# Substitutions in a minibinder against a DUF1330 domain-containing protein

The target is a bacterial DUF1330 domain-containing protein.

Target sequence: MIVFEYRFDVLPGKLAEYEKYTKGPGKDLWLKYPGVKSYRVYKSIFGGSTPQRVIQVEVESLDALEKIFSDKKFQKAKEKFHSLVTNVSDSILTVVREGEKK

Starting binder: SEEEIKELEKELEALERQLQALKRILKQQGDEEEAEKIRAQIIVLMDKIFFVEQKIKKEKKKEKKKKKKKN

Predicted starting complex, target first:
């Protein structure tokens, strides 16, 4: 299991449009690709002013993530996201250890 | 501005050189853990390249619009 993570801030005056995007088109864009398991949008409660926003996408494998990012239709569709945000950084995480509460 | 576009184009060129270098290193990598790290770096770099390309397009469109207003 791989987590692709964006950290970013929302551009001034774009908050309403950003919220609409992440509730609909942005969510749907990721979830339609093979191997995508979940889409989560976070906002910082505490811990500084920037970056305040996080999107995490769980993908079954690095191979699946590579296929998504190699798709020109995916990259074109992401233009909307880039128009709403700034200070974007990417990270890719793998699960090393996990536990569940029974 | 034209200077902002030139700076972005220099950044894009550097990122594309870095991408090609990572691809060459990946082909020579025998260690699976290190290869996974390089593959992840390539994905992030492809995303950065796309972002810079979009900024260049936006700035060029903005400059074209300014030139039309002056004419």
């Amino acid at each position: 299991m791989i987590v692709f993570e964006y950290r970013f801030d929302v551009l001034p005056g774009k908050l309403a449009e950003y919220e609409k995007y992440t509730k609909g088109p942005g969510k749907d864009l990721w979830l339609k690709y093979p191997g995508v398991k979940s889409y989560r949008v976070y906002k910082s409660i505490f811990g500084g002013s920037t970056p305040q926003r996080v999107i995490q996408v769980e993908v079954e494998s690095l191979d699946a993530l590579e296929k998504i990012f190699s798709d020109k239709k995916f990259q074109k569709a992401k233009e909307k996201f880039h128009s709403l945000v700034t200070n974007v950084s990417d990270s890719i995480l793998t699960v090393v250890r996990e536990g569940e509460k029974k | 501005s034209e200077e902002e576009i030139k700076e972005l184009e220099k950044e894009l060129e550097a990122l594309e050189r870095q991408l090609q270098a990572l691809k060459r290193i990946l082909k020579q990598q025998g260690d699976e853990e290190e290869a996974e790290k390089i593959r992840a770096q390539i994905i992030v770099l492809m995303d950065k390249i796309f972002f810079v390309e979009q900024k260049i397009k936006k700035e060029k469109k903005k400059e074209k619009k300014k030139k039309k207003k002056k004419n």

All structures and binding outcomes here are computed predictions, and none has been tested by experiment.

## Around target Leu62, Phe69 and Lys78

Variant 1 makes I43V and D47E in the second helix of the starting binder, the initial parent. Binder Ile43 lies against target Leu62, Leu65, Glu66, Phe69 and Ile92. Binder Asp47 touches target Phe69 and the like-charged Asp90, hydrogen-bonds to Tyr6 and forms a salt bridge with Lys78. The modelled interface deteriorates. Val43 no longer reaches Leu62, Glu47 loses Tyr6, and binder Arg39 loses its salt bridges, suggesting that the pair disturbs the fit along the helix.

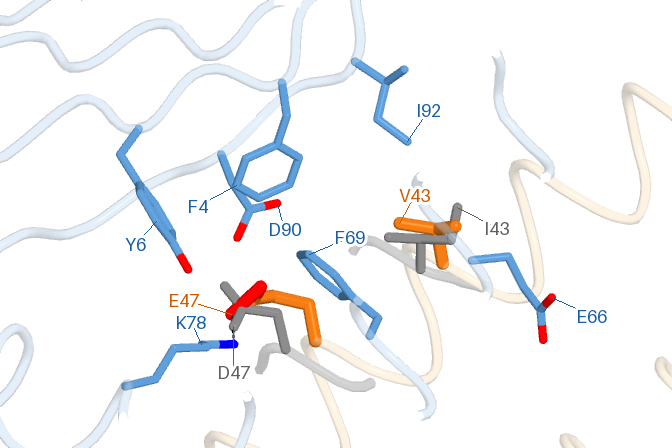
D47E and I43V near target Tyr6, Phe69, Lys78 and Ile92, with old side chains gray, new ones orange and target residues blue. These views use one predicted model apiece and draw its polar contacts as dashes; a bond that most other predictions lack is treated as absent in the text.

Variant 2 combines R39I and I43T. Binder Arg39 rests on target Leu62 and pairs with Asp63 and Glu66, while Ile43 occupies the mostly hydrophobic patch beside it. The modelled interface deteriorates sharply, and the binder cannot be placed reliably. Shortening residue 39 could be responsible, as could putting a hydroxyl among nonpolar groups.

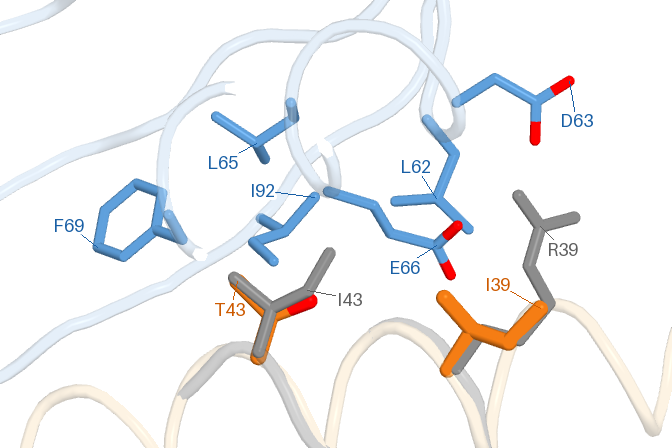
I43T and R39I laid onto the parent's pose, near target Leu62, Asp63, Glu66 and Phe69.

Variant 3 makes R39F alone, replacing the binder arginine that pairs with target Asp63 and Glu66. The modelled interface holds about level. Phe39 contacts Leu62 and both acids, so a broad side chain can apparently compensate for the missing salt bridges.

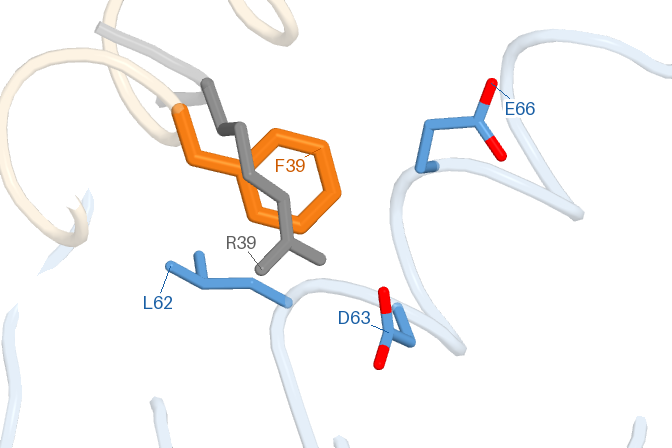
R39F beside target Leu62, Asp63 and Glu66.

Variant 4 carries E36M, R39N and F50Y. Binder Glu36 grazes target Leu62, Arg39 spans Leu62 and the nearby acids, and Phe50 lies against target Gln75, Glu79 and His82. A large deterioration of the modelled interface follows, with no dependable binding position. Asparagine has neither arginine's charge nor phenylalanine's bulk, but any of the substitutions could contribute.

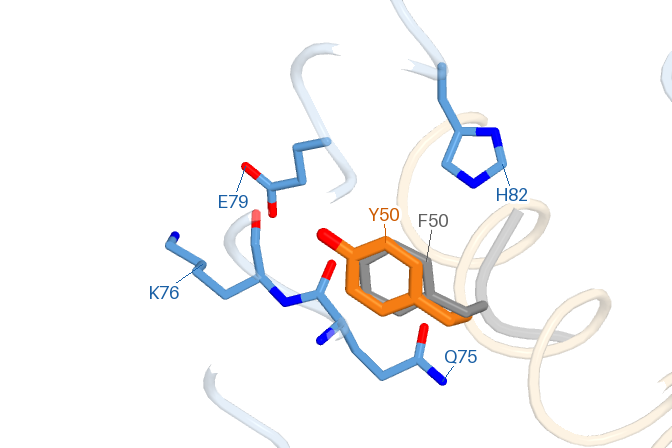
F50Y laid onto the parent's pose, near target Gln75, Lys76, Glu79 and His82.

## The strand face around target Asp90

Variant 5 introduces V44D, D47Q and F50N. Binder Val44 touches target Asp90 and Ile92, Asp47 pairs with target Lys78, and Phe50 covers target His82. The modelled interface deteriorates severely, leaving the binder's placement uncertain. Plausible costs include a new acid near Asp90, a lost charge pair and a missing aromatic ring.

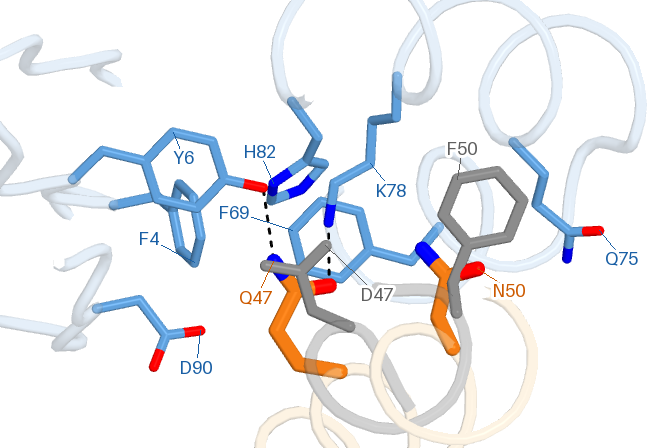
D47Q and F50N near target Tyr6, Gln75, Lys78, His82 and Asp90.

Variant 6 pairs R39A with D47G, replacing the binder side chains that form salt bridges with target Asp63, Glu66 and Lys78. The modelled interface deteriorates greatly, and no trustworthy pose emerges. Neither small residue can supply those interactions, and glycine may also destabilize the helix.

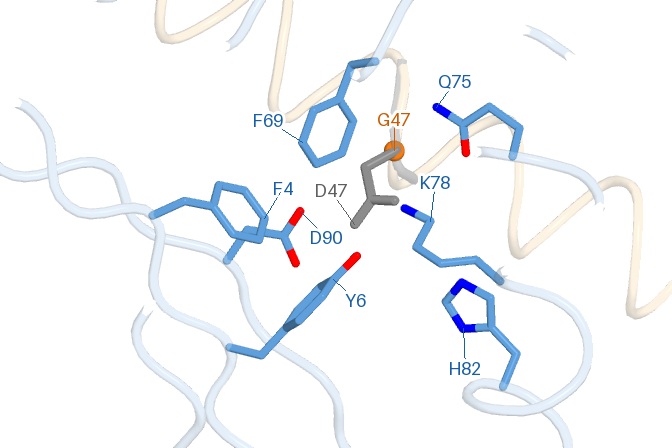
D47G laid onto the parent's pose, near target Tyr6, Phe69, Lys78 and Asp90.

## The flanks at target Asp63 and Glu79

Variant 7 makes R39K and Q54L. Binder Arg39 pairs with target Asp63 and Glu66, and Gln54 hydrogen-bonds to target Glu79. The modelled interface is essentially unchanged. Lys39 only brushes Leu62, and Leu54 touches Glu79 without the hydrogen bond. New contacts, from binder Glu36 to target Leu62 and binder Met46 to target Ser70, may offset the losses. The starting design remains the parent.

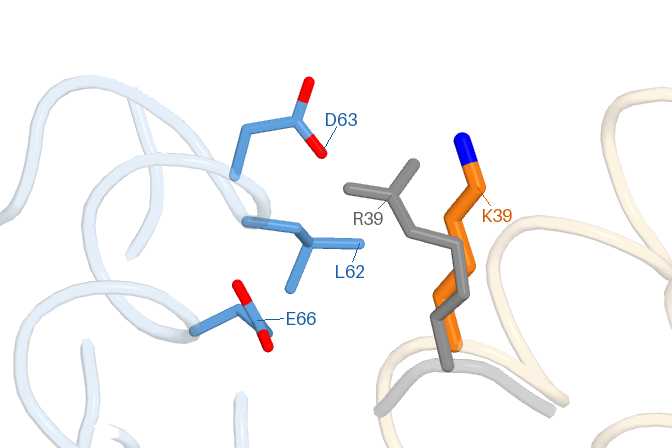
R39K beside target Leu62, Asp63 and Glu66.

Variant 8 combines R39K, I43V and D47E, at the binder positions facing target Asp63, the Leu65 patch and Lys78, respectively. The modelled interface improves, and this variant becomes the parent. Lys39 touches Leu62 and pairs with Asp63, while Val43 keeps all of isoleucine's partners except Leu62. Glu47 retains the bonds to Tyr6 and Lys78 and also reaches target Phe4. Only Lys39 distinguishes this design from variant 1, yet lysine brings no net gain in variant 7, so these substitutions appear to depend on one another.

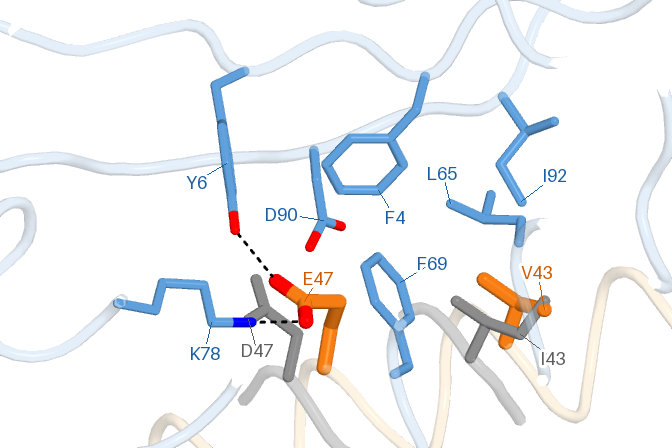
D47E and I43V near target Phe4, Tyr6, Leu65, Phe69 and Lys78.

Variant 9 makes K39A in the new parent, where binder Lys39 contacts target Leu62 and Asp63. The modelled interface deteriorates markedly. Ala39 touches Leu62 and Glu66 but loses Asp63, and contacts of binder Phe50 and Gln54 also lapse. Given that phenylalanine is tolerated in the starting design, position 39 probably needs reach or bulk more than charge itself.

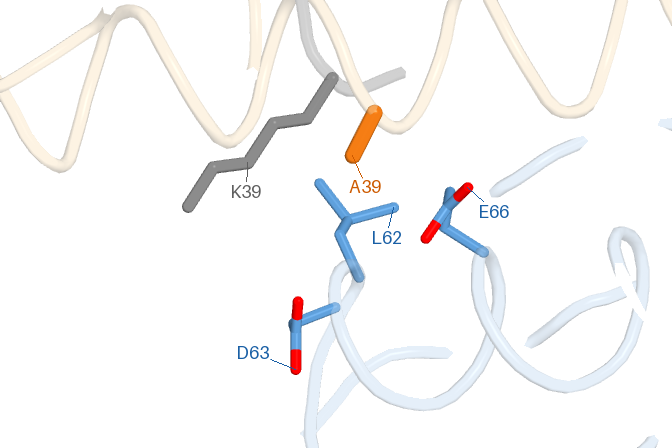
K39A beside target Leu62, Asp63 and Glu66.

Variant 10 introduces Q54H and K57E. Binder Gln54 hydrogen-bonds to target Glu79, and Lys57 forms a salt bridge with the same acid while lying near target Lys76. The modelled interface deteriorates, and the binder adopts a different pose. His54 now touches target Leu62, and Glu57 has no lasting partner. Reversing the charge beside Glu79 may disfavor the original arrangement, although histidine could share the responsibility.

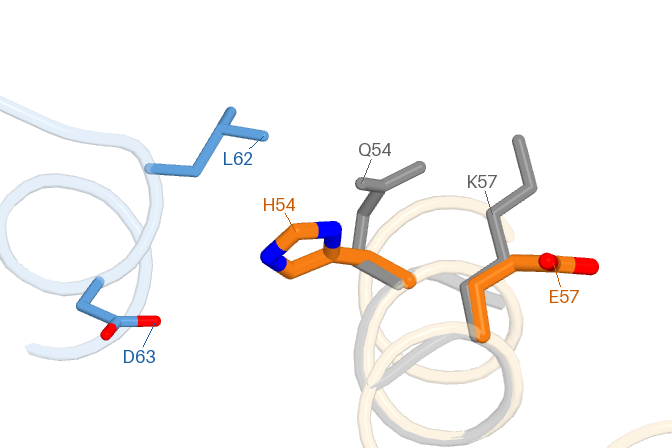
Q54H and K57E with the parent laid onto the new pose, near target Leu62 and Asp63.

## The central surface from target Glu66 to Ser70

Variant 11 makes M46R, where binder Met46 lies across target Phe69 and Ser70. The modelled interface deteriorates substantially. Arg46 keeps both contacts and adds a salt bridge to target Glu66, so the contacts do not explain the result. One possibility is that partly burying a charge beside Phe69 costs more than the ion pair returns.

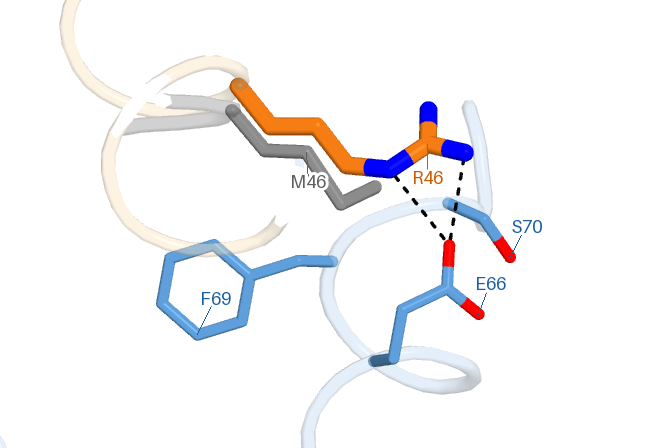
M46R beside target Glu66, Phe69 and Ser70.

Variant 12 carries V43M, V44L and E47W. Binder Val43 sits in the patch around target Leu65 and Phe69, Val44 grazes target Ile92, and Glu47 bonds to target Tyr6 and Lys78. The result is a severe deterioration of the modelled interface, without a reliable pose. The larger side chains may crowd the center, and tryptophan cannot form the salt bridge.

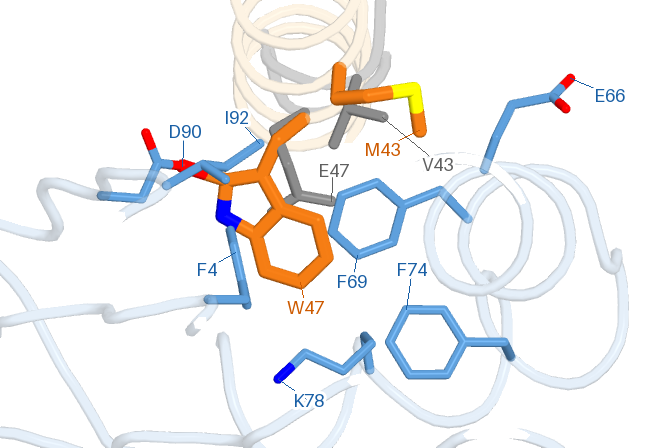
E47W and V43M near target Phe4, Phe69, Phe74, Lys78 and Ile92.

Variant 13 combines M46A and E47Q. Both original binder residues touch target Phe69, with Met46 also reaching Ser70 and Glu47 pairing with Lys78. The modelled interface deteriorates steeply, and the binder's position becomes uncertain. Removing nonpolar surface and a charge together probably leaves too little to hold the middle of the helix.

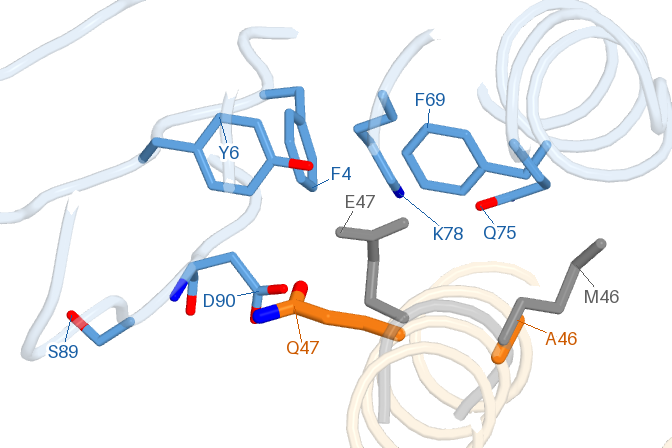
E47Q and M46A laid onto the parent's pose, near target Phe4, Tyr6, Phe69 and Lys78.

Variant 14 makes I42L at a binder position that only skims target Glu66. The modelled interface deteriorates by a wide margin. Leu42 contacts Glu66 more fully, while binder Glu47 loses target Phe4 and binder Phe50 loses target Gln75. The altered branching may shift the helix, but these modest changes do not readily account for so large an effect.

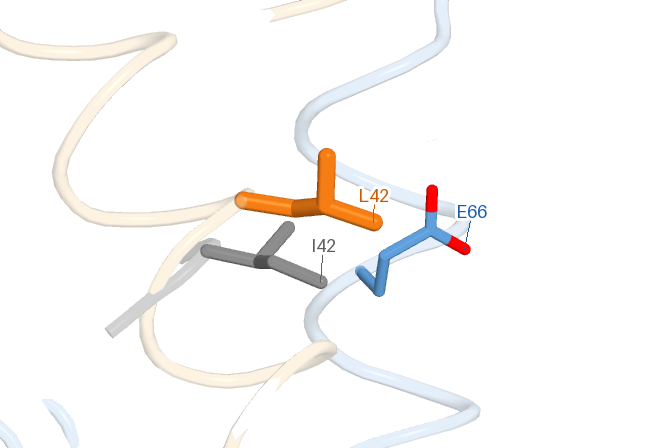
I42L beside target Glu66.

## Between target Ile92 and His82

Variant 15 introduces A40L and F51Y. In the parent, binder Ala40 touches target Leu62, and Phe51 has no consistent contact. The modelled interface improves, and both substitutions are carried forward. Leu40 spans target Leu62 and Ile92, while Tyr51 lies against target His82 and hydrogen-bonds to Asp90. Added hydrophobic contact and a well-placed hydroxyl could each help, and the gains evidently outweigh the loss of binder Glu47's hydrogen bond to target Tyr6.

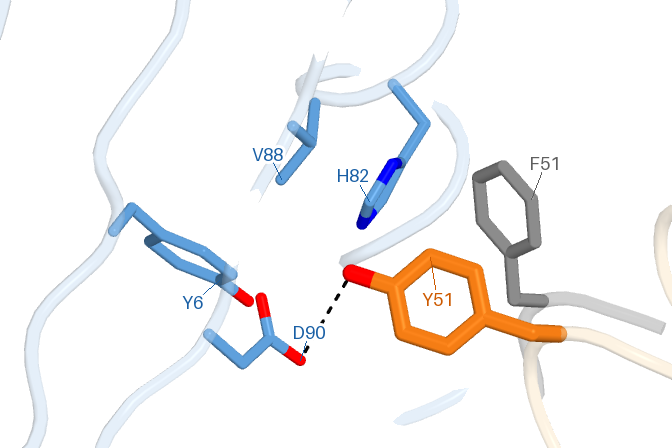
F51Y near target Tyr6, His82, Val88 and Asp90.

Variant 16 makes V43L and F50L in this parent. Binder Val43 contacts target Leu65, Glu66 and Phe69, and Phe50 contacts target Lys78 and His82. The modelled interface deteriorates drastically, with no well-defined placement. Both positions remain hydrophobic, so shape is the likely issue: leucine is larger than valine and lacks phenylalanine's flat face.

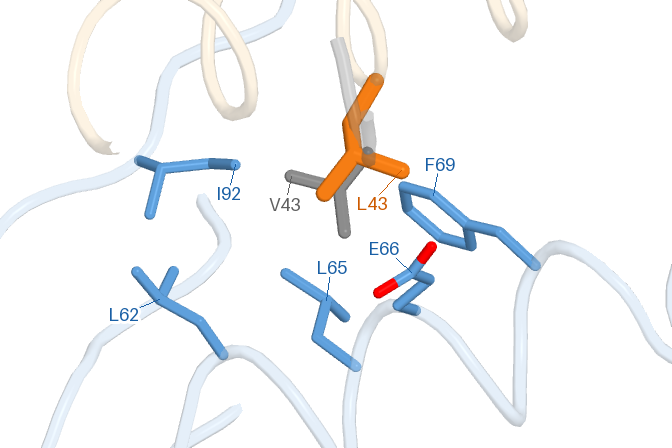
V43L near target Leu62, Leu65, Glu66, Phe69 and Ile92.

Variant 17 makes Q54L alone, replacing the binder glutamine that hydrogen-bonds to target Glu79. The modelled interface improves, giving a new parent. Leu54 rests against Glu79 and His82, and binder Met46, Glu47 and Phe50 gain contacts with target Glu66, Asp90 and Gln75, respectively. Nonpolar coverage seems to be worth more here than the hydrogen bond. In variant 7, Leu54 does not reach His82, so its benefit may depend on the surrounding residues.

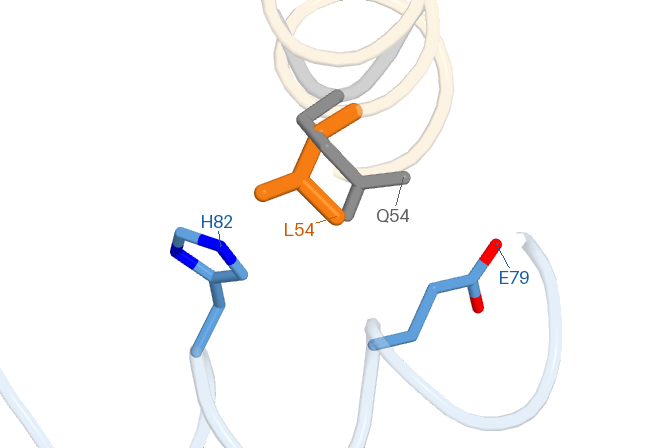
Q54L beside target Glu79 and His82.

Variant 18 makes F50Y, where binder Phe50 is surrounded by target Gln75, Lys78, Glu79 and His82. The modelled interface deteriorates. Tyr50 loses Glu79 and gains no hydrogen bond. Unlike the hydroxyl at position 51, this one apparently has no partner to repay the cost of accommodating it.

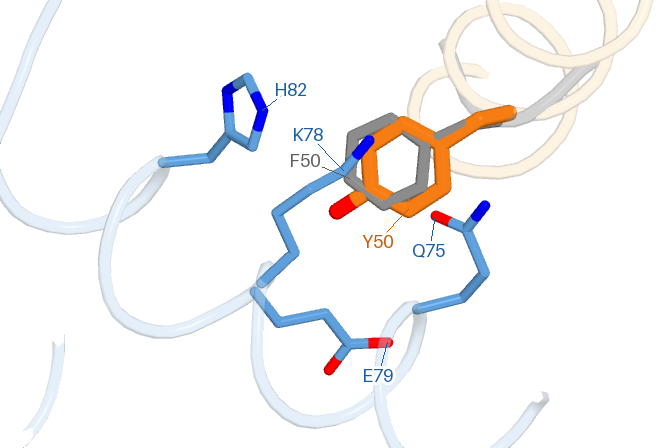
F50Y near target Gln75, Lys78, Glu79 and His82.

Variant 19 combines M46L, E47Q and Y51A. Binder Met46 touches target Glu66, Phe69 and Ser70, Glu47 reaches target Phe4 and pairs with Lys78, and Tyr51 engages target His82 and Asp90. Together these substitutions make the modelled interface deteriorate. Leu46 loses Ser70, and Ala51 makes no steady contact. Gln47 loses Phe4 and exchanges the salt bridge for hydrogen bonds to Lys78 and Asp90. Relieving the repulsion from Asp90 seems insufficient to cover the combined losses.

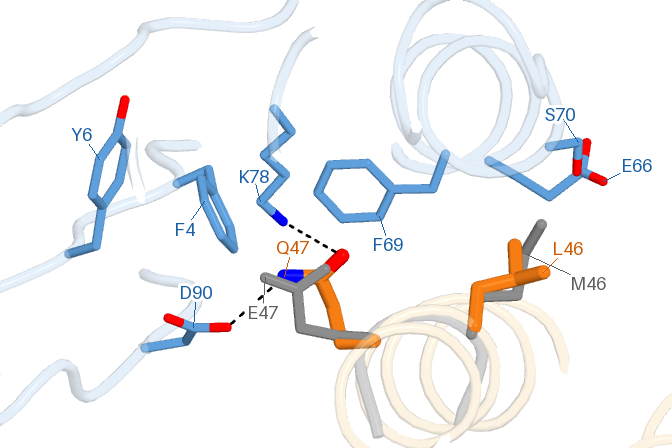
E47Q and M46L near target Phe4, Phe69, Ser70, Lys78 and Asp90.

## The interface as a whole

Variant 17 is the best design overall, carrying R39K, A40L, I43V, D47E, F51Y and Q54L. Its interface is confidently modelled and greatly improved over that of the starting design.

Final binder: SEEEIKELEKELEALERQLQALKRILKQQGDEEEAEKIKLQIVVLMEKIFYVELKIKKEKKKEKKKKKKKN

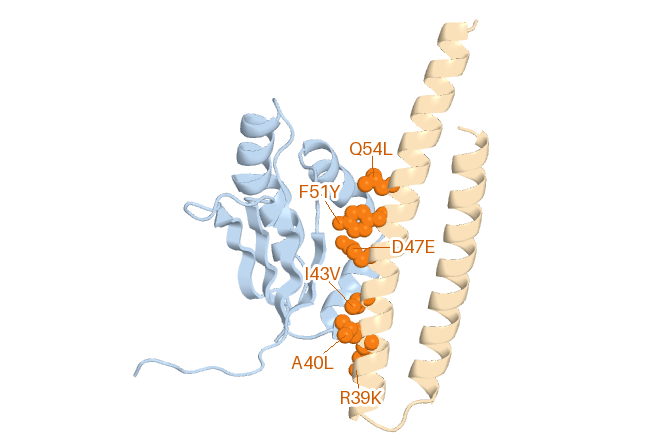
The final complex, with the target pale blue, the binder pale orange and the side chains that differ from the start shown as orange spheres.

The predictions favor a helix that lays closely fitted nonpolar side chains across target Leu62, Leu65, Phe69 and Ile92. On the binder, this means leucine at 40, compact valine at 43 and methionine at 46, with isoleucine retained at neighboring 42. Position 39 needs a long or bulky side chain, with lysine pairing with target Asp63 in the best design. Position 47 favors an acid that reaches target Lys78, even with Asp90 nearby. Around target Glu79 and His82, the preferred binder residues are phenylalanine at 50, a tyrosine at 51 that can hydrogen-bond to Asp90, leucine at 54 and lysine at 57.

The clearest substitutions to avoid, each disfavored on its own, are alanine at 39, leucine at 42, arginine at 46 and tyrosine at 50. The models also disfavor combinations that crowd position 43, remove the acid at 47 or reverse the charge at 57, although those effects are not isolated. A new salt bridge does not guarantee a predicted gain, and the value of a side chain can depend on its neighbors along the helix.